The starting design is a nanobody of 112 residues that lies against the helices and nearby strands of its target, an actinomycete VapC family toxin from a type II toxin-antitoxin system.

Target: MAGRRVAGDGTLVLDSEGLSKLVSGDARARSYLEIARGRRARVVVSAITLTEVLRGGAGDVLVHRVLSRIAIVPVSAEIARAAGELLGATGLSGHRCAIDAVVAATALDLARPVVILTSDPDDLNQLVDEPERPKHERVVVRHV

Starting design: EVQLVESGGGLVQAGGSLRLSCVASGISIKDDDMAWYRQPPGNERDWVATIIIDVPIYADSVKGRFTVSRDNAKNTLYLQMNSLEPEDTATYYCWDIDKEIWGQGTLVTVSS

Co-folded model of the target and the binder:
């Protein structure tokens, strides 16, 4: 049917490290991006990730170029509250893991299936854990 | 020696079926994310299908016609291709995402 938009299939989430790997042309990160594009998944970062990757200078040019092609998901009060609850439930330090908790809460609220790319998967794996959900519906964390 | 070797390509009429195999040597693929890509003549390599954990996912152009699967006992990734169309003509490549290894490719030609 001409003009009807087909809904995409799931979401790829980049944390700051995943975004950096994509900017530097890492082959594994690029594979996951190509897969996401081929299935018409949304490619997103949390708005909190901008605090980690942008400094307001000329060094930001490549980051802005990549960000122009991906969606930025705002951190709502609901997401921030959910992130705090994940920290409470896992026992992870709020100090050390607040940004990961926001990324995790964001991913858990996005259209499934969800893949998160990171260079440090251990905390994110704990934060997104959903043992009662069917395995194929869970948020998946991939190290790049 | 570490390698991925594709086989099963060939000439087939439109509407036909082929089953591609990708046999891994020197590595195990059982815990890896694995993909099929294809390169049509004169074009860039395009993603076809991936297996992440145990979940297959497909490009829109092949959904419902192609099935990716893995046999861990044989260390082999498969691509079952049904209802083939001339637009499916390409060299098909196996890709191990985790280990960053490409196979050598197998040519599929679909005649009208």
């Amino acid at each position: 049917m001409a003009g009807r938009r087909v809904a995409g299939d799931g979401t790829l989430v980049l944390d700051s490290e995943g975004l950096s790997k994509l900017v530097s042309g890492d082959a594994r990160a690029r594979s996951y991006l190509e897969i996401a594009r081929g299935r018409r998944a949304r490619v997103v970062v949390s708005a909190i990730t901008l605090t980690e990757v942008l400094r307001g200078g000329a060094g930001d040019v490549l980051v802005h170029r990549v960000l122009s092609r991906i969606a930025i998901v705002p951190v709502s009060a609901e997401i921030a509250r959910a992130a705090g609850e994940l920290l409470g439930a896992t026992g992870l330090s709020g100090h050390r893991c607040a940004i990961d908790a926001v990324v995790a809460a964001t991913a858990l609220d996005l259209a499934r299936p969800v893949v998160i790319l990171t260079s440090d998967p251990d905390d994110l794996n704990q934060l997104v854990d959903e043992p009662e959900r069917p395995k194929h519906e869970r948020v998946v964390v991939r190290h790049v | 020696e570490v390698q991925l070797v594709e086989s099963g390509g060939g000439l087939v009429q439109a509407g036909g079926s082929l089953r591609l195999s990708c046999v891994a040597s020197g590595i195990s693929i059982k815990d890896d994310d694995m993909a099929w890509y294809r390169q049509p003549p004169g074009n860039e390599r395009d993603w076809v299908a991936t297996i992440i954990i145990d979940v297959p996912i497909y490009a829109d152009s092949v959904k419902g016609r192609f099935t990716v699967s893995r046999d861990n006992a044989k260390n082999t990734l498969y691509l079952q291709m049904n209802s083939l169309e001339p637009e499916d003509t390409a060299t098909y490549y196996c890709w191990d995402i985790d280990k960053e290894i490409w196979g050598q490719g197998t040519l599929v030609t679909v005649s009208s």

Numbering is sequential along each chain, not by an antibody scheme. In the binder's CDR1, D33 reaches target Y32 and R142. CDR2 rests on target I35, R39, H136, V140 and R142, and CDR3 on target A27, R28, S31 and Y32. Framework residues Y37, W47 and D60 add contacts between target E34 and R40.

All structures here come from modelling, and every effect on binding is predicted by scoring them, not measured. Each mutant is made from, and compared with, the best design so far, called the template.

Problem. In CDR3, I97 packs against target S31 and Y32, while D98 grazes target R28 and Y32. What follows from I to V at position 97 and D to K at position 98?

Solution. Predicted binding is essentially unchanged, and the template stays. V97 keeps only Y32, and K98 brushes R28. Binder E100 gains a salt bridge to target R28 while binder W47 loses target R39, so gains and losses may cancel.

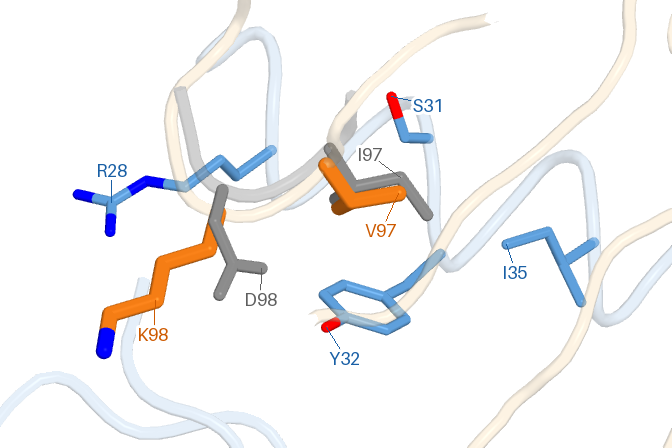
I to V at 97 and D to K at 98 near target R28, S31 and Y32, with old side chains gray, new ones orange and target residues blue. Each close-up shows one of several predicted models, with close polar atoms joined by dashes; the text counts only contacts that most of the models share.

Problem. I53 in CDR2 lies on target V140 and R142. How does I to Y at position 53 fare?

Solution. The mutant is expected to be a weaker binder and is dropped. It has no reliable pose, so we can only guess that the ring is too bulky here.

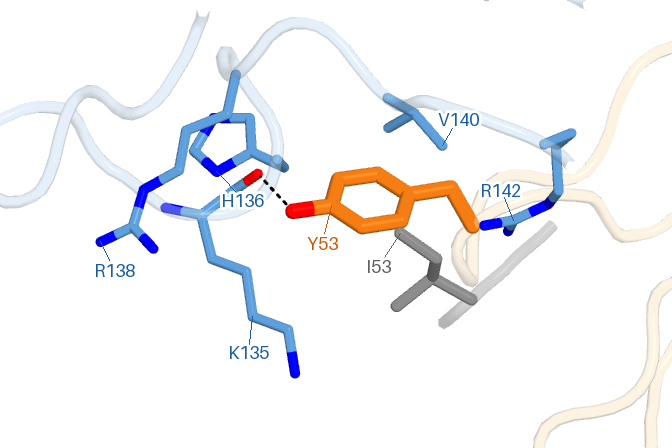
I to Y at 53, with target H136, V140 and R142.

Problem. D98 skims target R28 and Y32. E100 packs on target A27 and R28, close to the like charge of target D26. What about D to S at position 98 with E to L at position 100?

Solution. Predicted binding is greatly improved, and this becomes the template. L100 keeps the packing, and both S98 and I97 form backbone hydrogen bonds with R28. Removing the repulsion from D26 plausibly lets CDR3 settle, though this mutant cannot separate the two edits.

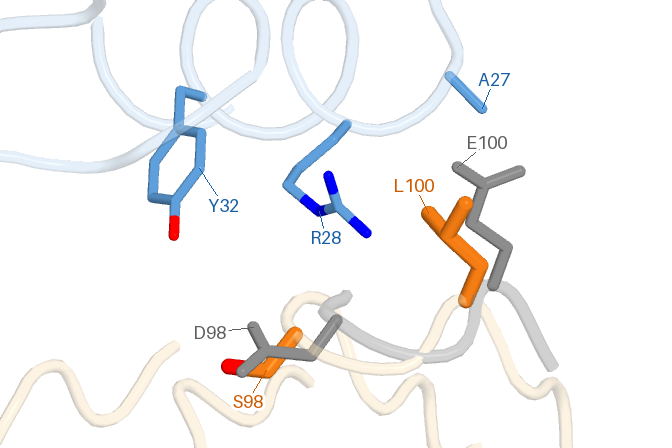
D to S at 98 and E to L at 100, with target A27, R28 and Y32.

Problem. I52 in CDR2 lightly touches target V115 and R142. I97 has its backbone bond to target R28 and packs on target S31 and Y32. What do I to V at position 52 and I to R at position 97 do?

Solution. The pair is computed to be highly unfavorable and is discarded. No dependable pose emerges. A long, positive side chain near target R28 is a reasonable suspect, but the shorter valine may contribute.

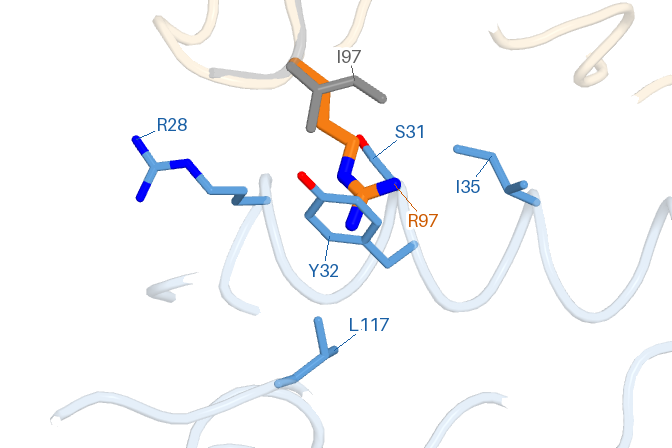
I to R at 97, overlaid on the template's pose, with target R28, S31, Y32 and I35.

Problem. D33 packs against target Y32 and R142, hydrogen bonding to the first and forming a salt bridge with the second. L100 covers target A27 and R28. What happens with D to L at position 33 and L to F at position 100?

Solution. Predicted binding is sharply reduced, leaving the template in place. The model cannot dock the mutant with confidence. Leucine can make neither of aspartate's polar bonds, a likely cause, although the phenylalanine's effect is unknown.

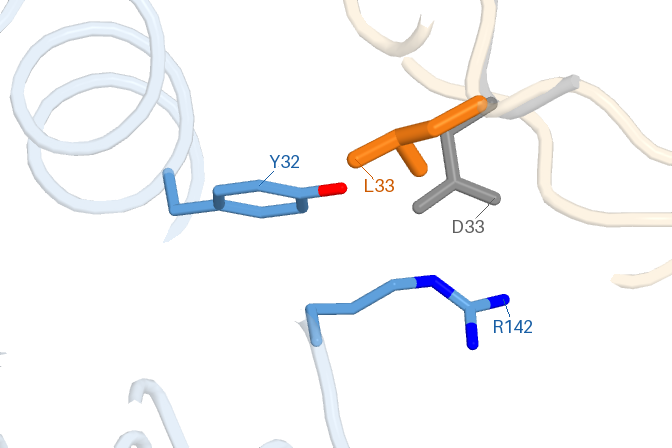
D to L at 33, overlaid on the template's pose, with target Y32 and R142.

Problem. D33 bonds to target Y32 and R142, and S98 has a backbone bond to target R28. How do D to P at position 33 and S to A at position 98 compare?

Solution. This mutant is far inferior by the score and is set aside, again with an uncertain pose. Proline removes the charge and constrains the backbone. Alanine could in principle keep a backbone bond, so suspicion falls mainly on position 33.

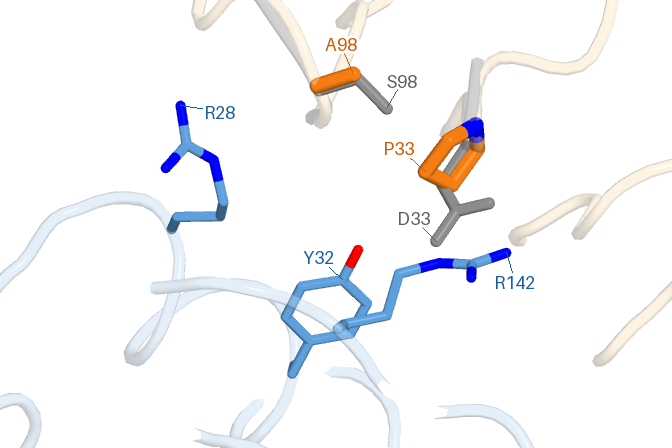
D to P at 33 and S to A at 98, overlaid on the template's pose, with target R28, Y32 and R142.

Problem. Binder S28 in CDR1 has no lasting contact with the target, while S98 bonds to target R28. What comes of S to T at position 28 and S to D at position 98?

Solution. The edits are computed to be about neutral, and neither is kept. T28 also makes no steady contact, and D98 retains the backbone bond. Since aspartate can return at no evident cost, the earlier gain probably owes more to L100.

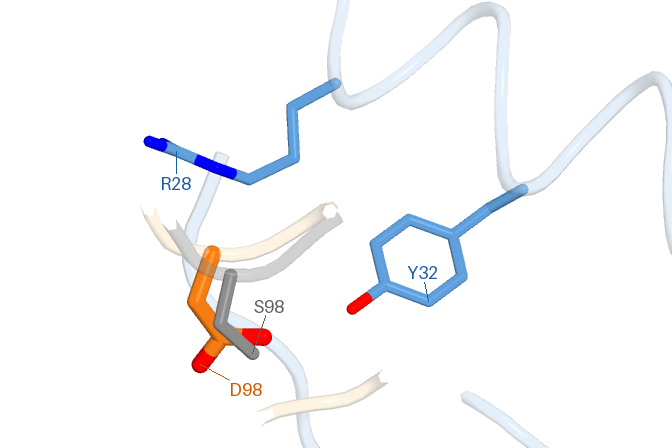
S to D at 98, with target R28 and Y32.

Problem. I97 packs on target S31 and Y32, with a backbone bond to target R28. What does I to L at position 97 do alone?

Solution. Predicted binding is reduced, so isoleucine stays. Leucine makes the same contacts, which therefore do not explain the loss. Perhaps isoleucine, branching nearer the backbone, fits the surface better.

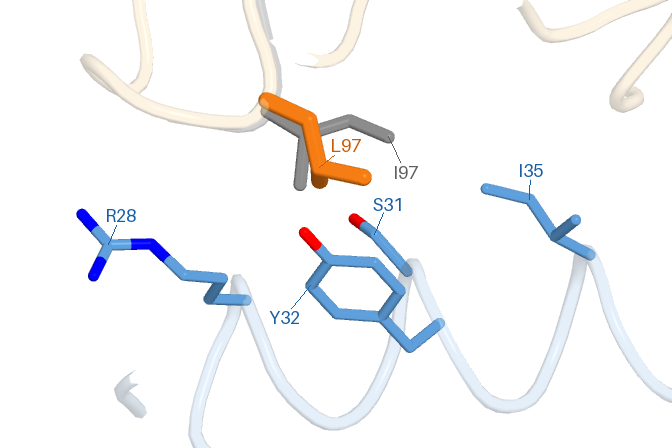
I to L at 97, with target R28, S31, Y32 and I35.

Problem. I97 and S98 both bond to target R28, and I97 also meets target S31 and Y32. What if I to L at position 97 comes with S to D at position 98?

Solution. The mutant is inferior by the score and is not kept. All those contacts persist. The result resembles leucine alone, consistent with position 97 being sensitive to shape and position 98 accepting either residue.

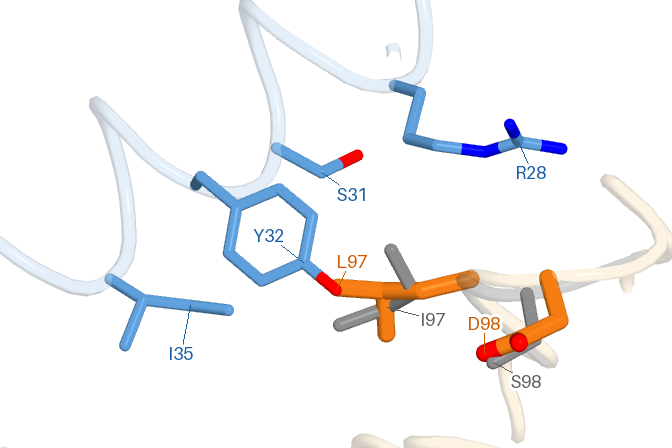
I to L at 97 and S to D at 98, with target R28, S31, Y32 and I35.

Problem. T50 in CDR2 packs against target I35. What is the effect of T to N at position 50?

Solution. The edit is computed to be unfavorable, and threonine remains. N50 still lies on I35, but its polar amide is probably a poorer partner for that hydrocarbon side chain than threonine's methyl group.

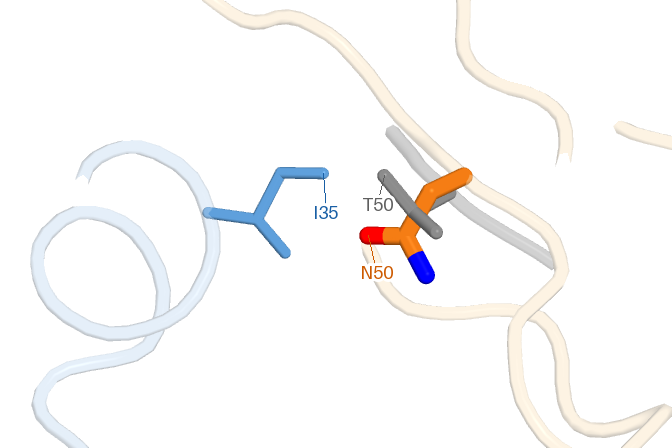
T to N at 50, with target I35.

Problem. I52 only just reaches target V115 and R142. What does I to L at position 52 bring?

Solution. We expect a stronger binder, and it becomes the template. L52 lightly touches target Y32 as well as V115 and R142, and neighbouring binder I53 packs on R142. Leucine's branching may suit this patch better, though such faint contacts are only a partial explanation.

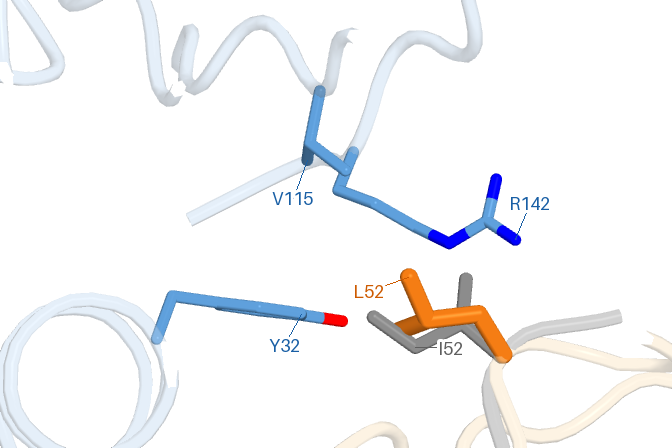
I to L at 52, with target Y32, V115 and R142.

Problem. A59 in CDR2 grazes target G38, and I97 engages target R28, S31 and Y32. How do A to R at position 59 and I to Y at position 97 fare?

Solution. Predicted binding is much reduced, and both edits are dropped. The pose is unreliable. Either large side chain could crowd the helix, and the arginine would add positive charge near target R39 and R40.

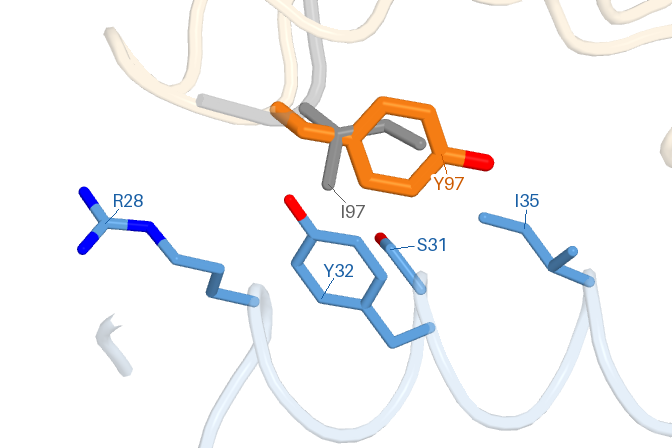
I to Y at 97, with target R28, S31, Y32 and I35.

Problem. D33 holds target Y32 and R142, and T50 rests on target I35. What results from D to A at position 33 and T to W at position 50?

Solution. The mutant is expected to be a far weaker binder, so the template stands. No convincing placement is found. Alanine gives up the polar bonds and tryptophan may not fit against I35; either could be enough.

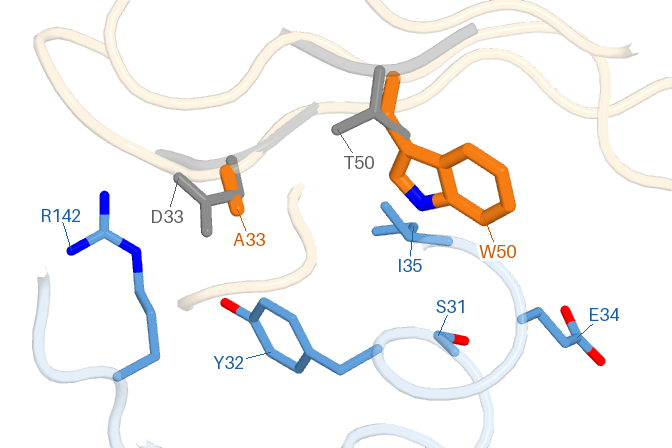
D to A at 33 and T to W at 50, with target Y32, I35 and R142.

Problem. V55 in CDR2 packs on target H136. What about V to Q at position 55?

Solution. Predicted binding is about the same, and valine is retained. Q55 merely brushes target P113 and H136. Loosening this contact costs little, suggesting that it is peripheral.

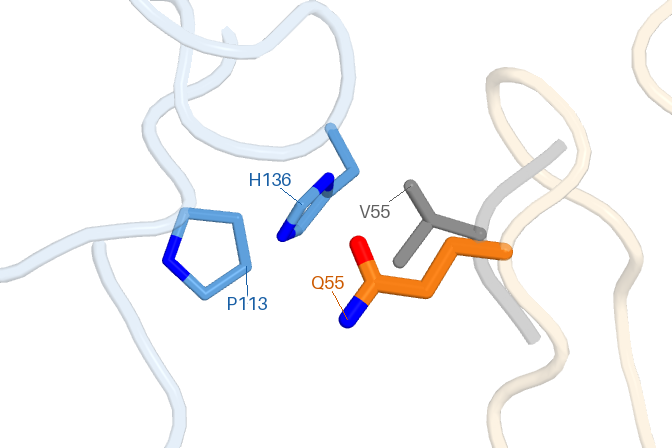
V to Q at 55, with target P113 and H136.

Problem. D33 has its hydrogen bond to target Y32 and salt bridge to target R142. What does D to V at position 33 do alone?

Solution. It is computed to be strongly unfavorable and is rejected. The mutant lacks a trustworthy pose, and this time no second edit can be responsible. Valine is near aspartate in size, so the missing carboxylate is the likely cause, as fits all the replacements here.

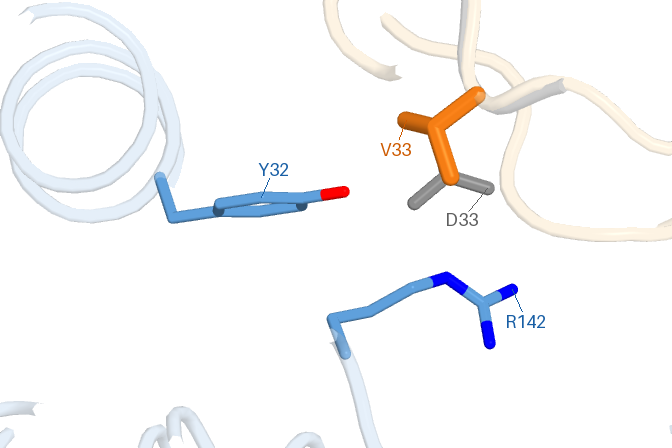
D to V at 33, overlaid on the template's pose, with target Y32 and R142.

Problem. L52 lightly touches target Y32, V115 and R142, and S98 bonds to target R28. What follows from L to F at position 52 with S to D at position 98?

Solution. The mutant is markedly inferior by the score, and the template holds. Yet F52 packs on all three residues plus target V140, and D98 keeps its bond. Aspartate was tolerated before, so the ring is the likelier cause, perhaps through crowding. More contact need not mean a better fit.

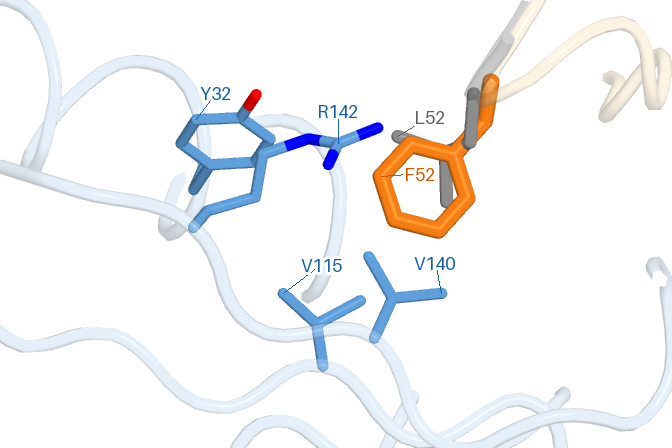
L to F at 52, with target Y32, V115, V140 and R142.

Problem. T50 packs on target I35, and I97 meets target R28, S31 and Y32. How does T to N at position 50 combine with I to V at position 97?

Solution. Predicted binding is greatly reduced, and neither edit is carried forward. N50 hardly reaches I35. V97 packs on Y32 and I35 but loses S31 and the bond to R28, while binder W95 gains packing on S31. The loss exceeds that from asparagine alone, so valine probably adds a cost in this setting, despite being tolerated in the first mutant.

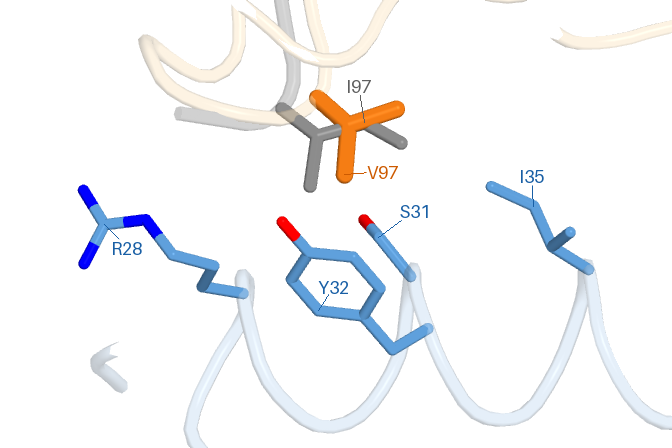
I to V at 97, with target R28, S31, Y32 and I35.

Problem. In CDR2, I53 packs on target R142, and I57 on target I35 and R39. What do I to A at position 53 and I to L at position 57 achieve?

Solution. Predicted binding is improved, and this becomes the template. A53 only grazes R142, and L57 keeps R39 but leaves I35. Thinner contacts do not explain a gain. Less bulk may let the loop settle, but neither edit can be credited separately.

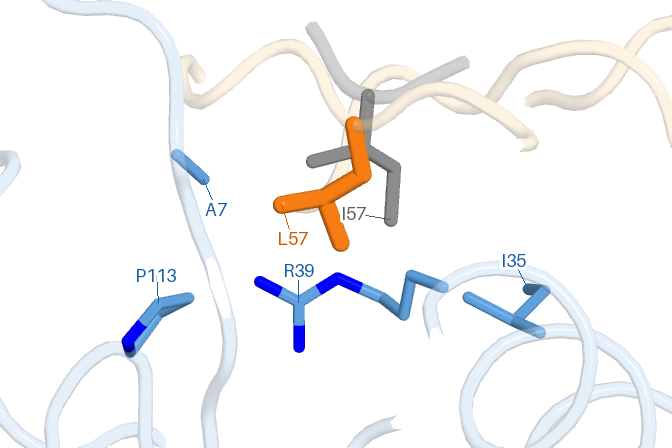
I to L at 57, with target A7, I35, R39 and P113.

That mutant is the best design overall, with a confidently modelled interface and predicted binding much improved over the start. It carries I to L at positions 52 and 57, I to A at 53, D to S at 98 and E to L at 100.

Final design: EVQLVESGGGLVQAGGSLRLSCVASGISIKDDDMAWYRQPPGNERDWVATILADVPLYADSVKGRFTVSRDNAKNTLYLQMNSLEPEDTATYYCWDISKLIWGQGTLVTVSS

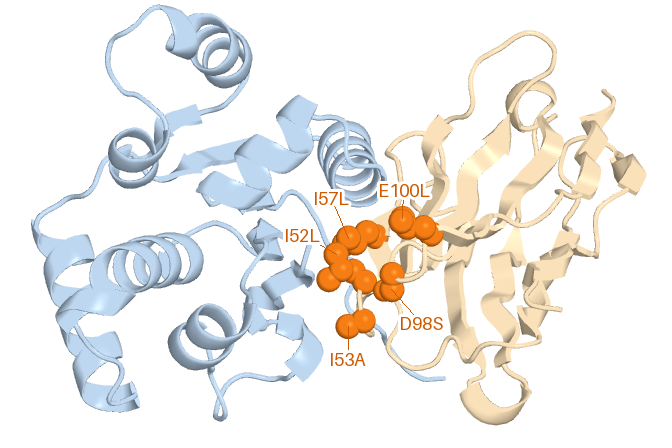
The final complex, with the target pale blue, the binder pale orange and side chains that differ from the start as orange spheres.

What does this target want from a binder? The predictions favor aspartate at position 33, bonded to target Y32 and R142, and isoleucine at 97, against target S31 and Y32. They favor backbone bonds from positions 97 and 98 to target R28, and leucine at 100, apparently because it packs on target A27 and R28 without repelling target D26.

In CDR2 they favor modest side chains: threonine at 50 on target I35, leucine at 52 on target Y32 and V115, and alanine at 53 paired with leucine at 57. Positions 55 and 98 tolerate some variation. Binder Y37, W47, D60 and W95 hold target E34, I35, R40 and S31 respectively, but no mutant tests them.

The predictions argue against a nonpolar residue at 33, asparagine at 50, aromatic rings at 52 or 53, and replacing isoleucine at 97, even with leucine.